User: A tryptophan on a helix stands out at this site on a CRAL-TRIO domain-containing protein from green plants. How does the starting nanobody meet it?

Target: MLKWRKAFQPQATTPDMVAREMASGKAYVHTAPDKYGRPAIVIRTKKHVTGEYPIDGSKRLAAYLIDTAISRLPPGGEQIVGIFDLRGFTFSANADFAFAAFMVEAFFEYYPRRVSQVLFVDAPWVFFPAWEVIKPLMRKYAALVRFVSVDELRREFFTRETLPDDFK

Starting nanobody: EVQLVESGGGLVQPGGSLTLSCAASGSISSFNIMAWYRQAPGKKRELVAGITSSGNTNYMDSVKGRFTISRDNAKNSVYLQMNSLRAEDTAVYYCAALRVRGIDDSYEYWGQGTLVTVSS

The predicted pose of the binder on its target:
Amino acid sequence: MLKWRKAFQPQATTPDMVAREMASGKAYVHTAPDKYGRPAIVIRTKKHVTGEYPIDGSKRLAAYLIDTAISRLPPGGEQIVGIFDLRGFTFSANADFAFAAFMVEAFFEYYPRRVSQVLFVDAPWVFFPAWEVIKPLMRKYAALVRFVSVDELRREFFTRETLPDDFK
Amino acid sequence: EVQLVESGGGLVQPGGSLTLSCAASGSISSFNIMAWYRQAPGKKRELVAGITSSGNTNYMDSVKGRFTISRDNAKNSVYLQMNSLRAEDTAVYYCAALRVRGIDDSYEYWGQGTLVTVSS
Repeated sequence: MLKWRKAFQPQATTPDMVAREMASGKAYVHTAPDKYGRPAIVIRTKKHVTGEYPIDGSKRLAAYLIDTAISRLPPGGEQIVGIFDLRGFTFSANADFAFAAFMVEAFFEYYPRRVSQVLFVDAPWVFFPAWEVIKPLMRKYAALVRFVSVDELRREFFTRETLPDDFK
Repeated sequence: EVQLVESGGGLVQPGGSLTLSCAASGSISSFNIMAWYRQAPGKKRELVAGITSSGNTNYMDSVKGRFTISRDNAKNSVYLQMNSLRAEDTAVYYCAALRVRGIDDSYEYWGQGTLVTVSS
């Protein structure tokens, strides 16, 4: 983590550096924690279009949001949750394997022990060919990966008051 | 063990319509995906349409705009409305369900199939 932070300098990212990525609405830190007190990063995968912008902007937005989620940990809290909304995913537009590899490194290697779960929400059938490419990168983190429906996300991880508006 | 039973197949003229039904012996709310596949003689089985538990749908290109998949969790059933049928839609249609919980935690369930013949 320290070597990566010196080279990448995620703390130096400004809103201007990620303005296009942020304006797309592809990802955010939710305003409330989940039922386990974990700040949640929500990634709306249909909004990430492969090659639309230079990938460095997406990488910087991801690191910026992870740092933001960590800064919102409650006293005694150590871990965040990643929520990948797969509704509307298409292989041709949204299967960005270079970015997926970065996300695996960021969540599990650059921020070790900070991500307690990764939730894949409402995965359509067309996602699974892309998943077969990504799955080997995530195999040593298998215990942290869960596929859930929107109804399971609502019931198991949030209350009506804390649920992200995207899942209402 | 969940069993899937298809019905609604039959002989229909080109341009006609059929509704296929798939009844599950248990709750379908636990499946991530319900889908229809088809297999024509001498061809490989192919995905026709899929629907997630939240109702997000996808279709193969050749049926888009003609076929509609839907699910009714209260009736534990999945439907395929087939309109503007063509001779090339002739196949055995299979209902399938996929439950994926984690990286190596998945189950597939298949029905026995129902024959659709589109012929004048």

Model: The binder's I33, A35, Y37, L47 and L98 surround that residue, target W125. CDR2 meets target D122, while CDR3 reaches the target's F147 strand and nearby helices. Numbering runs sequentially along each chain, without an antibody scheme. Every structure and binding outcome here is computed, with no measurement behind it.

User: The first mutant has I to Y at position 33 in CDR1 and R to H at position 101 in CDR3. I33 lies against target P124, W125 and F128, and R101 pairs its backbone with target F147. True or false: this outperforms the baseline, our best design so far.

Model: False, it is predicted to underperform. No reliable pose emerges. Tyrosine may crowd the target around W125, but either edit could be responsible.

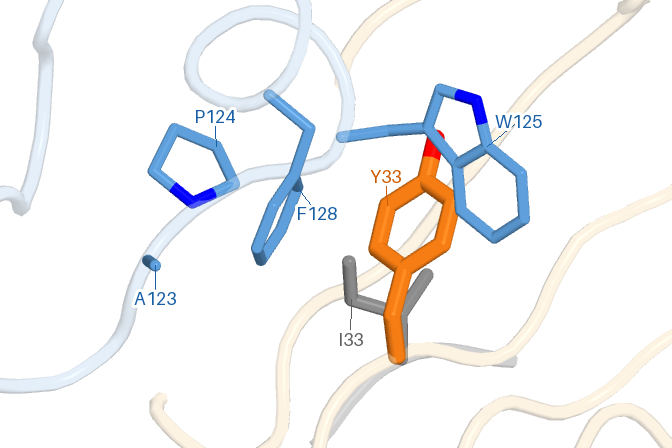
I to Y at position 33, overlaid on the earlier pose near target W125 and F128, with the old side chain gray, the new orange and target residues blue. In every panel, a dashed line is a polar contact in that particular model; the text goes by what most predictions agree on, which may be fewer bonds.

User: In CDR2, T52 hydrogen-bonds to target D122 and touches P124. Does T to Q at position 52 make a weaker binder?

Model: Yes, weaker by prediction, and its placement is uncertain. Glutamine's polar end may reach too far to keep that bond.

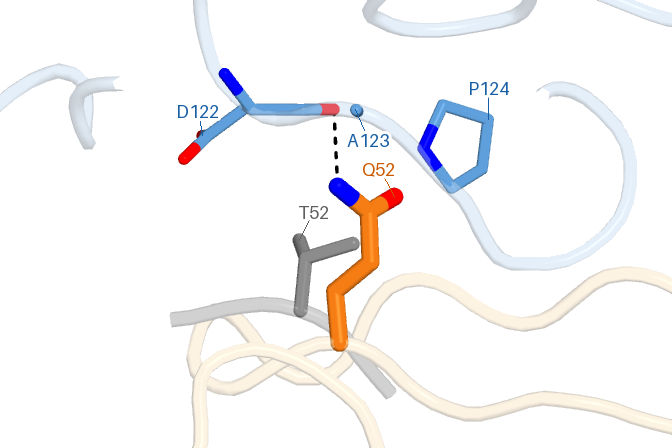
T to Q at position 52, beside target D122 and P124.

User: Take T to S at position 52 instead, with S to D at position 53, where serine grazes target D122 and S149. Which way does binding move?

Model: Downward, as computed, with no dependable contacts to inspect. The new aspartate may repel target D122, or threonine's methyl group may be missed.

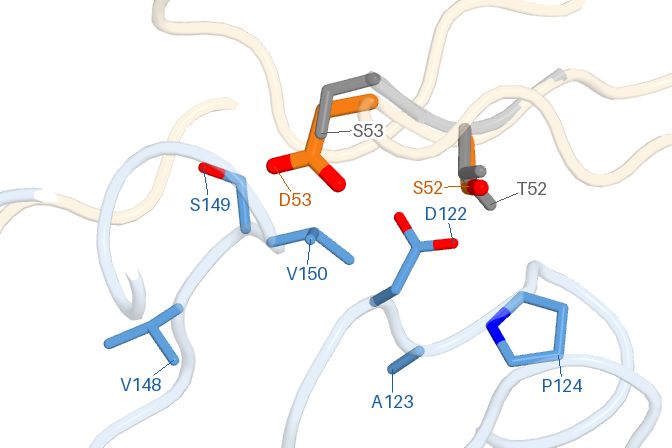
T to S at position 52 and S to D at position 53, overlaid near target D122 and S149.

User: G102 in CDR3 brushes target V145 and F147. Does G to A at position 102 cost us anything?

Model: Yes, predicted binding falls. The pose is unresolved, but the loop may need glycine's flexibility or small size beside the target strand.

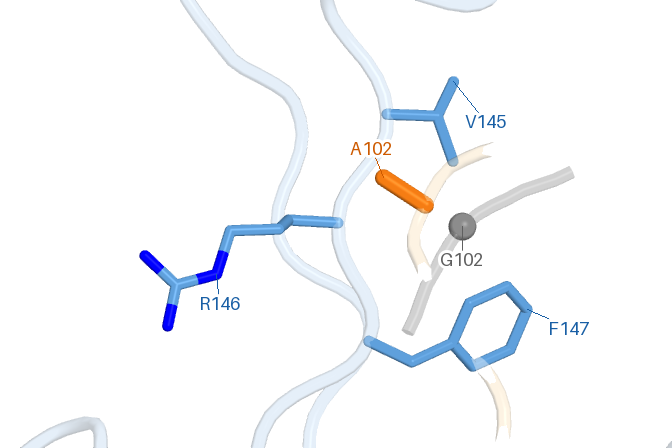
G to A at position 102, overlaid near target V145 and F147.

User: True or false: T to F at position 52, replacing the contact with target D122 and P124, beats the baseline.

Model: False, it is expected to bind less well, and it finds no convincing placement. Phenylalanine lacks the hydroxyl and probably puts too much nonpolar bulk beside an acid.

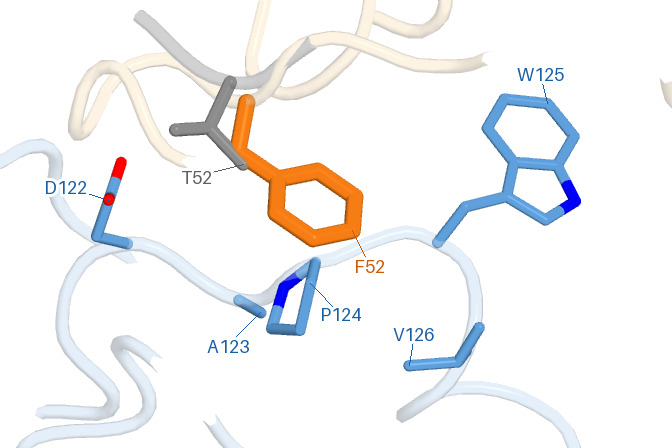
T to F at position 52, overlaid near target D122 and P124.

User: Consider M to V at position 34 in CDR1, with L to R at position 98 in CDR3. M34 has no stable target contact, and L98 rests on target W125 and F128. Is this mutant weaker?

Model: No, it is predicted to be much stronger, and both edits enter the baseline. V34 makes no lasting contact, while R98 meets the same two rings. Arginine may add cation–π attraction, and valine may steady the fold, but the contacts don't reveal which edit matters.

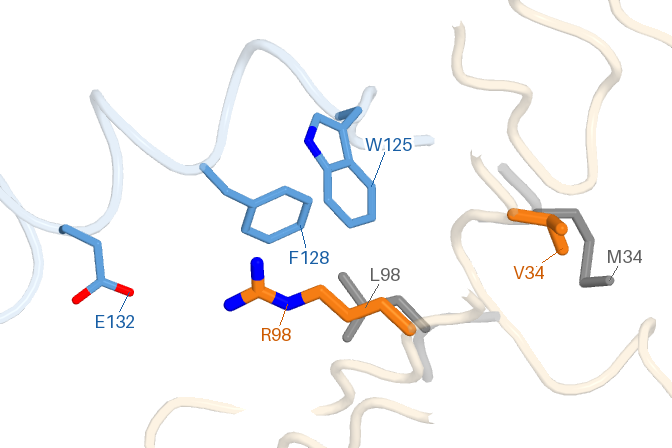
L to R at position 98 and M to V at position 34, with target W125 and F128.

User: N56 in CDR2 skims target R87, G88 and D122. I103 in CDR3 nestles among target W131, K135, M138, R139, A142 and V145. Where do N to Y at position 56 and I to Y at position 103 push binding?

Model: Sharply downward in the prediction, leaving no trustworthy pose. Tyrosine may overfill isoleucine's largely hydrophobic pocket, though position 56 could contribute.

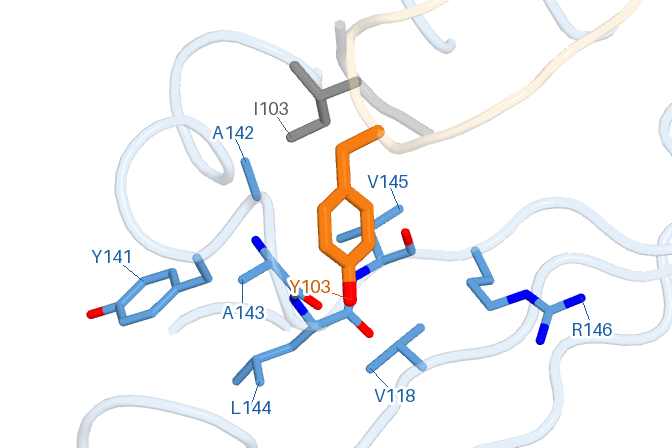
I to Y at position 103, overlaid near target A142 and V145.

User: S54 in CDR2 hydrogen-bonds to target D122. Does S to L at position 54 carry a cost?

Model: Yes, a large loss of computed binding. The new contacts are uncertain, but a branched, nonpolar side chain plausibly makes a poor neighbour for that carboxylate.

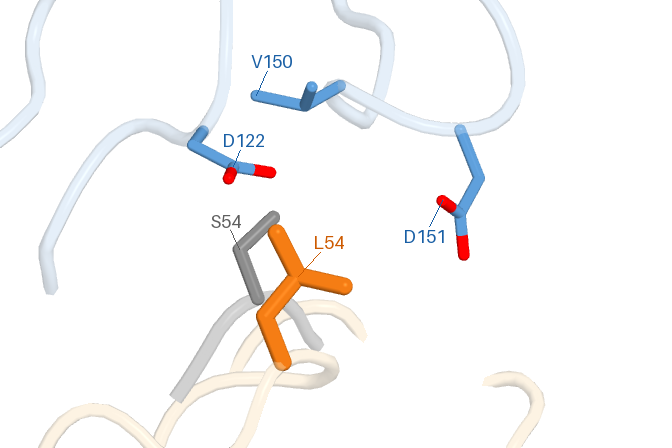
S to L at position 54, near target D122 and V150.

User: D104 in CDR3 forms a salt bridge with target R139. True or false: D to E at position 104 improves on the baseline.

Model: False, the two are predicted to tie, so D104 stays. E104 only grazes target A142, and target R139 loses both the bridge and its contact with binder I103. That suggests the bridge contributes little overall.

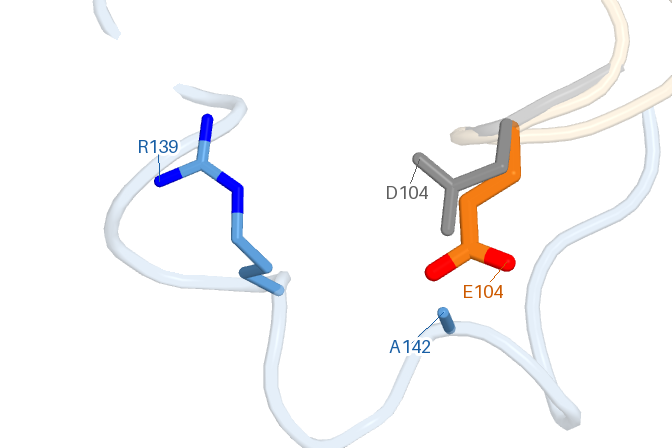
D to E at position 104, with target R139 and A142.

User: V100 in CDR3 sits against target F128 and F147. R101, besides its backbone bond, now has a salt bridge to target E152. Do V to R at position 100 and R to Y at position 101 weaken binding?

Model: Yes, modelled binding is far weaker, with no settled pose. Arginine may fit poorly in valine's nonpolar niche, and tyrosine cannot form the bridge. Their effects can't be separated here.

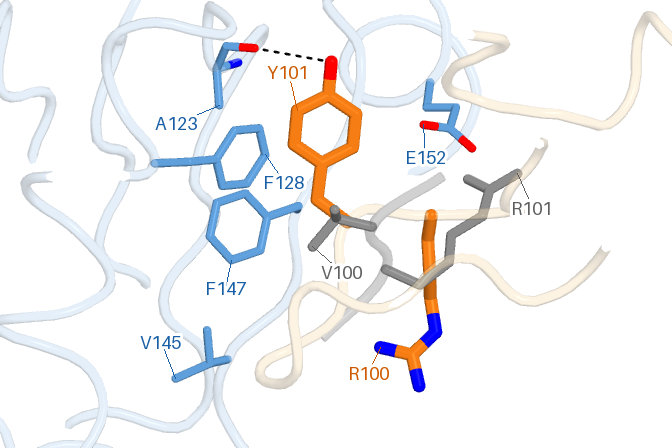
V to R at position 100 and R to Y at position 101, near target F128, F147 and E152.

User: What about S to P at position 53, lightly touching target D122 and S149, plus R to L at position 101, the partner of target F147 and E152? Which direction does binding take?

Model: Steeply downward, by prediction, and the arrangement is unclear. Proline could distort CDR2, while leucine removes the charge facing target E152.

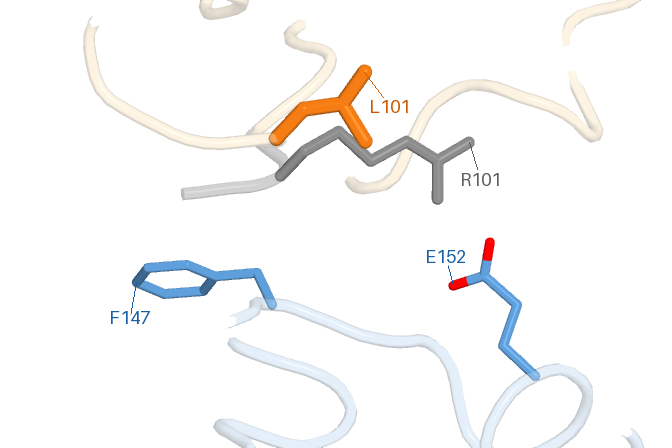
R to L at position 101, overlaid near target F147 and E152.

User: Do we lose anything with N to M at position 56, on the fringe of target R87, G88 and D122, and V to Y at position 100, against target F128 and F147?

Model: Yes, a great deal of predicted binding. M56 leans on target R87, and Y100 keeps target F147 but loses F128. Binder S53 gains a hydrogen bond to target D122, while framework Y37 loses its bond to target W125. The larger side chains may shift the whole binder.

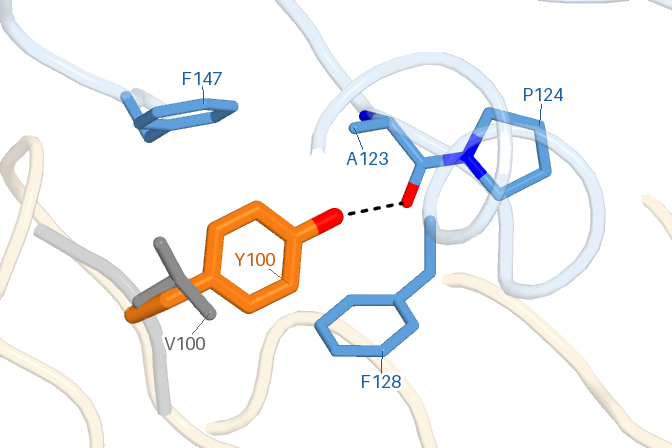
V to Y at position 100, beside target F128 and F147.

User: Now S to A at position 54, which bonds to target D122, and G to L at position 102, which skims target V145 and F147. True or false: this mutant comes out ahead.

Model: False, it is computed to fall far behind and has no credible pose. Since alanine alone hurts at position 102, leucine probably does too, and losing the serine hydroxyl may add to that.

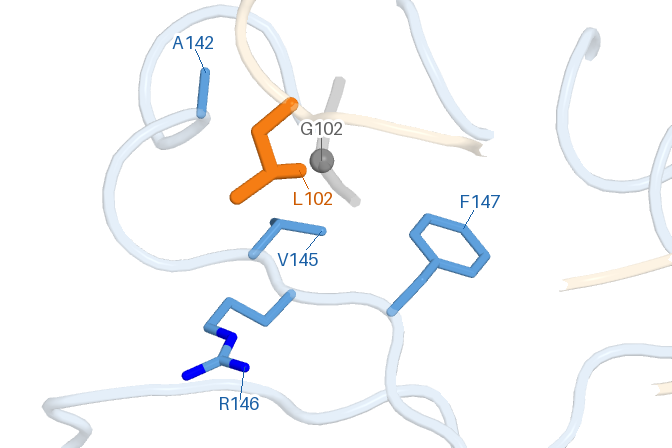
G to L at position 102, overlaid near target V145 and F147.

User: N58 in CDR2 contacts target V126, while S106 in CDR3 has no consistent target partner. Is the binder weaker with N to D at position 58 and S to A at position 106?

Model: No, expected binding is about unchanged, and neither edit is kept. D58 only brushes target V126, and A106 stays unengaged. Binder Y37 loses its hydrogen bond to target W125, and binder R101 its bridge to target E152, so neither link seems indispensable.

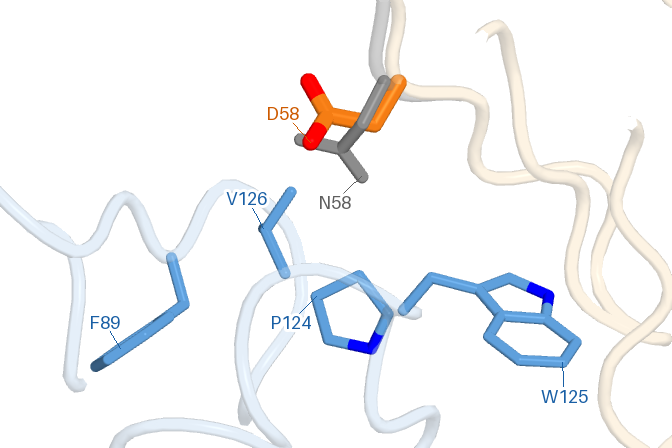
N to D at position 58, near target W125 and V126.

User: In which direction does S to H at position 54, replacing the hydroxyl bonded to target D122, push binding?

Model: Predicted binding stays roughly put, so S54 remains. H54 lies against target D122 and V150 without that bond. Binder R101 loses its bridge, and binder I103 leaves target V145. Histidine's packing and polarity may compensate, which suggests size alone isn't leucine's problem here.

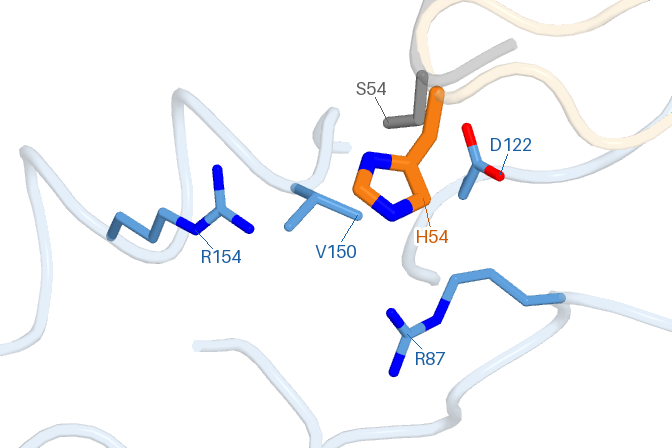
S to H at position 54, beside target D122 and V150.

User: In the baseline, I33 touches target W125 and F128. Does I to S at position 33 cost any binding?

Model: No, it brings a large predicted gain and joins the baseline. S33 contacts target P124 and W125 and hydrogen-bonds to the W125 backbone. Binder N32 now reaches target F128 and binder E108 reaches target W125, though binder N58 leaves target V126. A small polar side chain probably allows a closer fit while satisfying a backbone group.

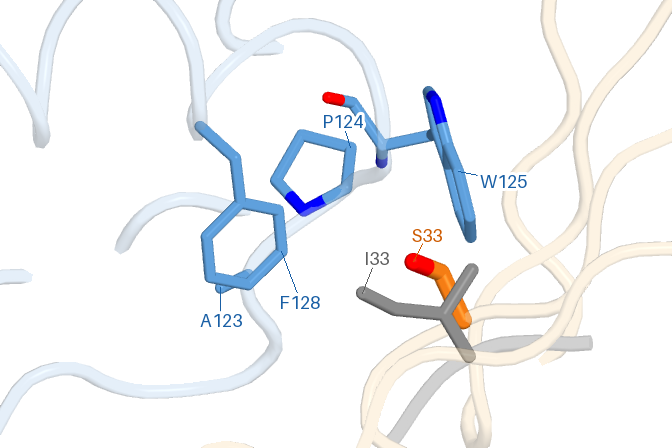
I to S at position 33, with target P124, W125 and F128.

User: Which design is best overall?

Model: The one with I to S at position 33, M to V at position 34 and L to R at position 98. It is predicted to bind far better than the start, with a confidently modelled interface.

Final nanobody: EVQLVESGGGLVQPGGSLTLSCAASGSISSFNSVAWYRQAPGKKRELVAGITSSGNTNYMDSVKGRFTISRDNAKNSVYLQMNSLRAEDTAVYYCAARRVRGIDDSYEYWGQGTLVTVSS

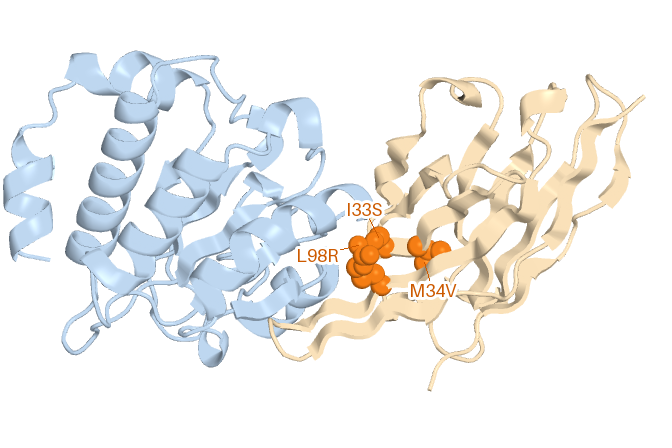
The final complex, with the target pale blue, the binder pale orange and the side chains that differ from the start as orange spheres.

User: What does this target want from a binder?

Model: The predictions favor enclosing target W125 with binder S33, A35, A96, R98 and E108, plus framework Y37 and L47. Position 33 suits a small hydrogen-bonding residue. Arginine at 98 is favored together with valine at 34, their separate contributions unknown.

Facing target D122, they favor threonine at binder position 52 and a polar residue, serine or histidine, at 54. In CDR3, they favor compact valine at 100, backbone pairing from R101 to target F147, glycine at 102 and aliphatic isoleucine in the pocket at 103. The salt bridges to target R139 and E152 appear less important.

They argue against glutamine or phenylalanine at 52, leucine at 54 and even a small side chain at 102. Bulky residues at 33, 100 or 103, aspartate or proline at 53, and replacements for N56 or R101 also look risky, though that evidence comes only from paired edits.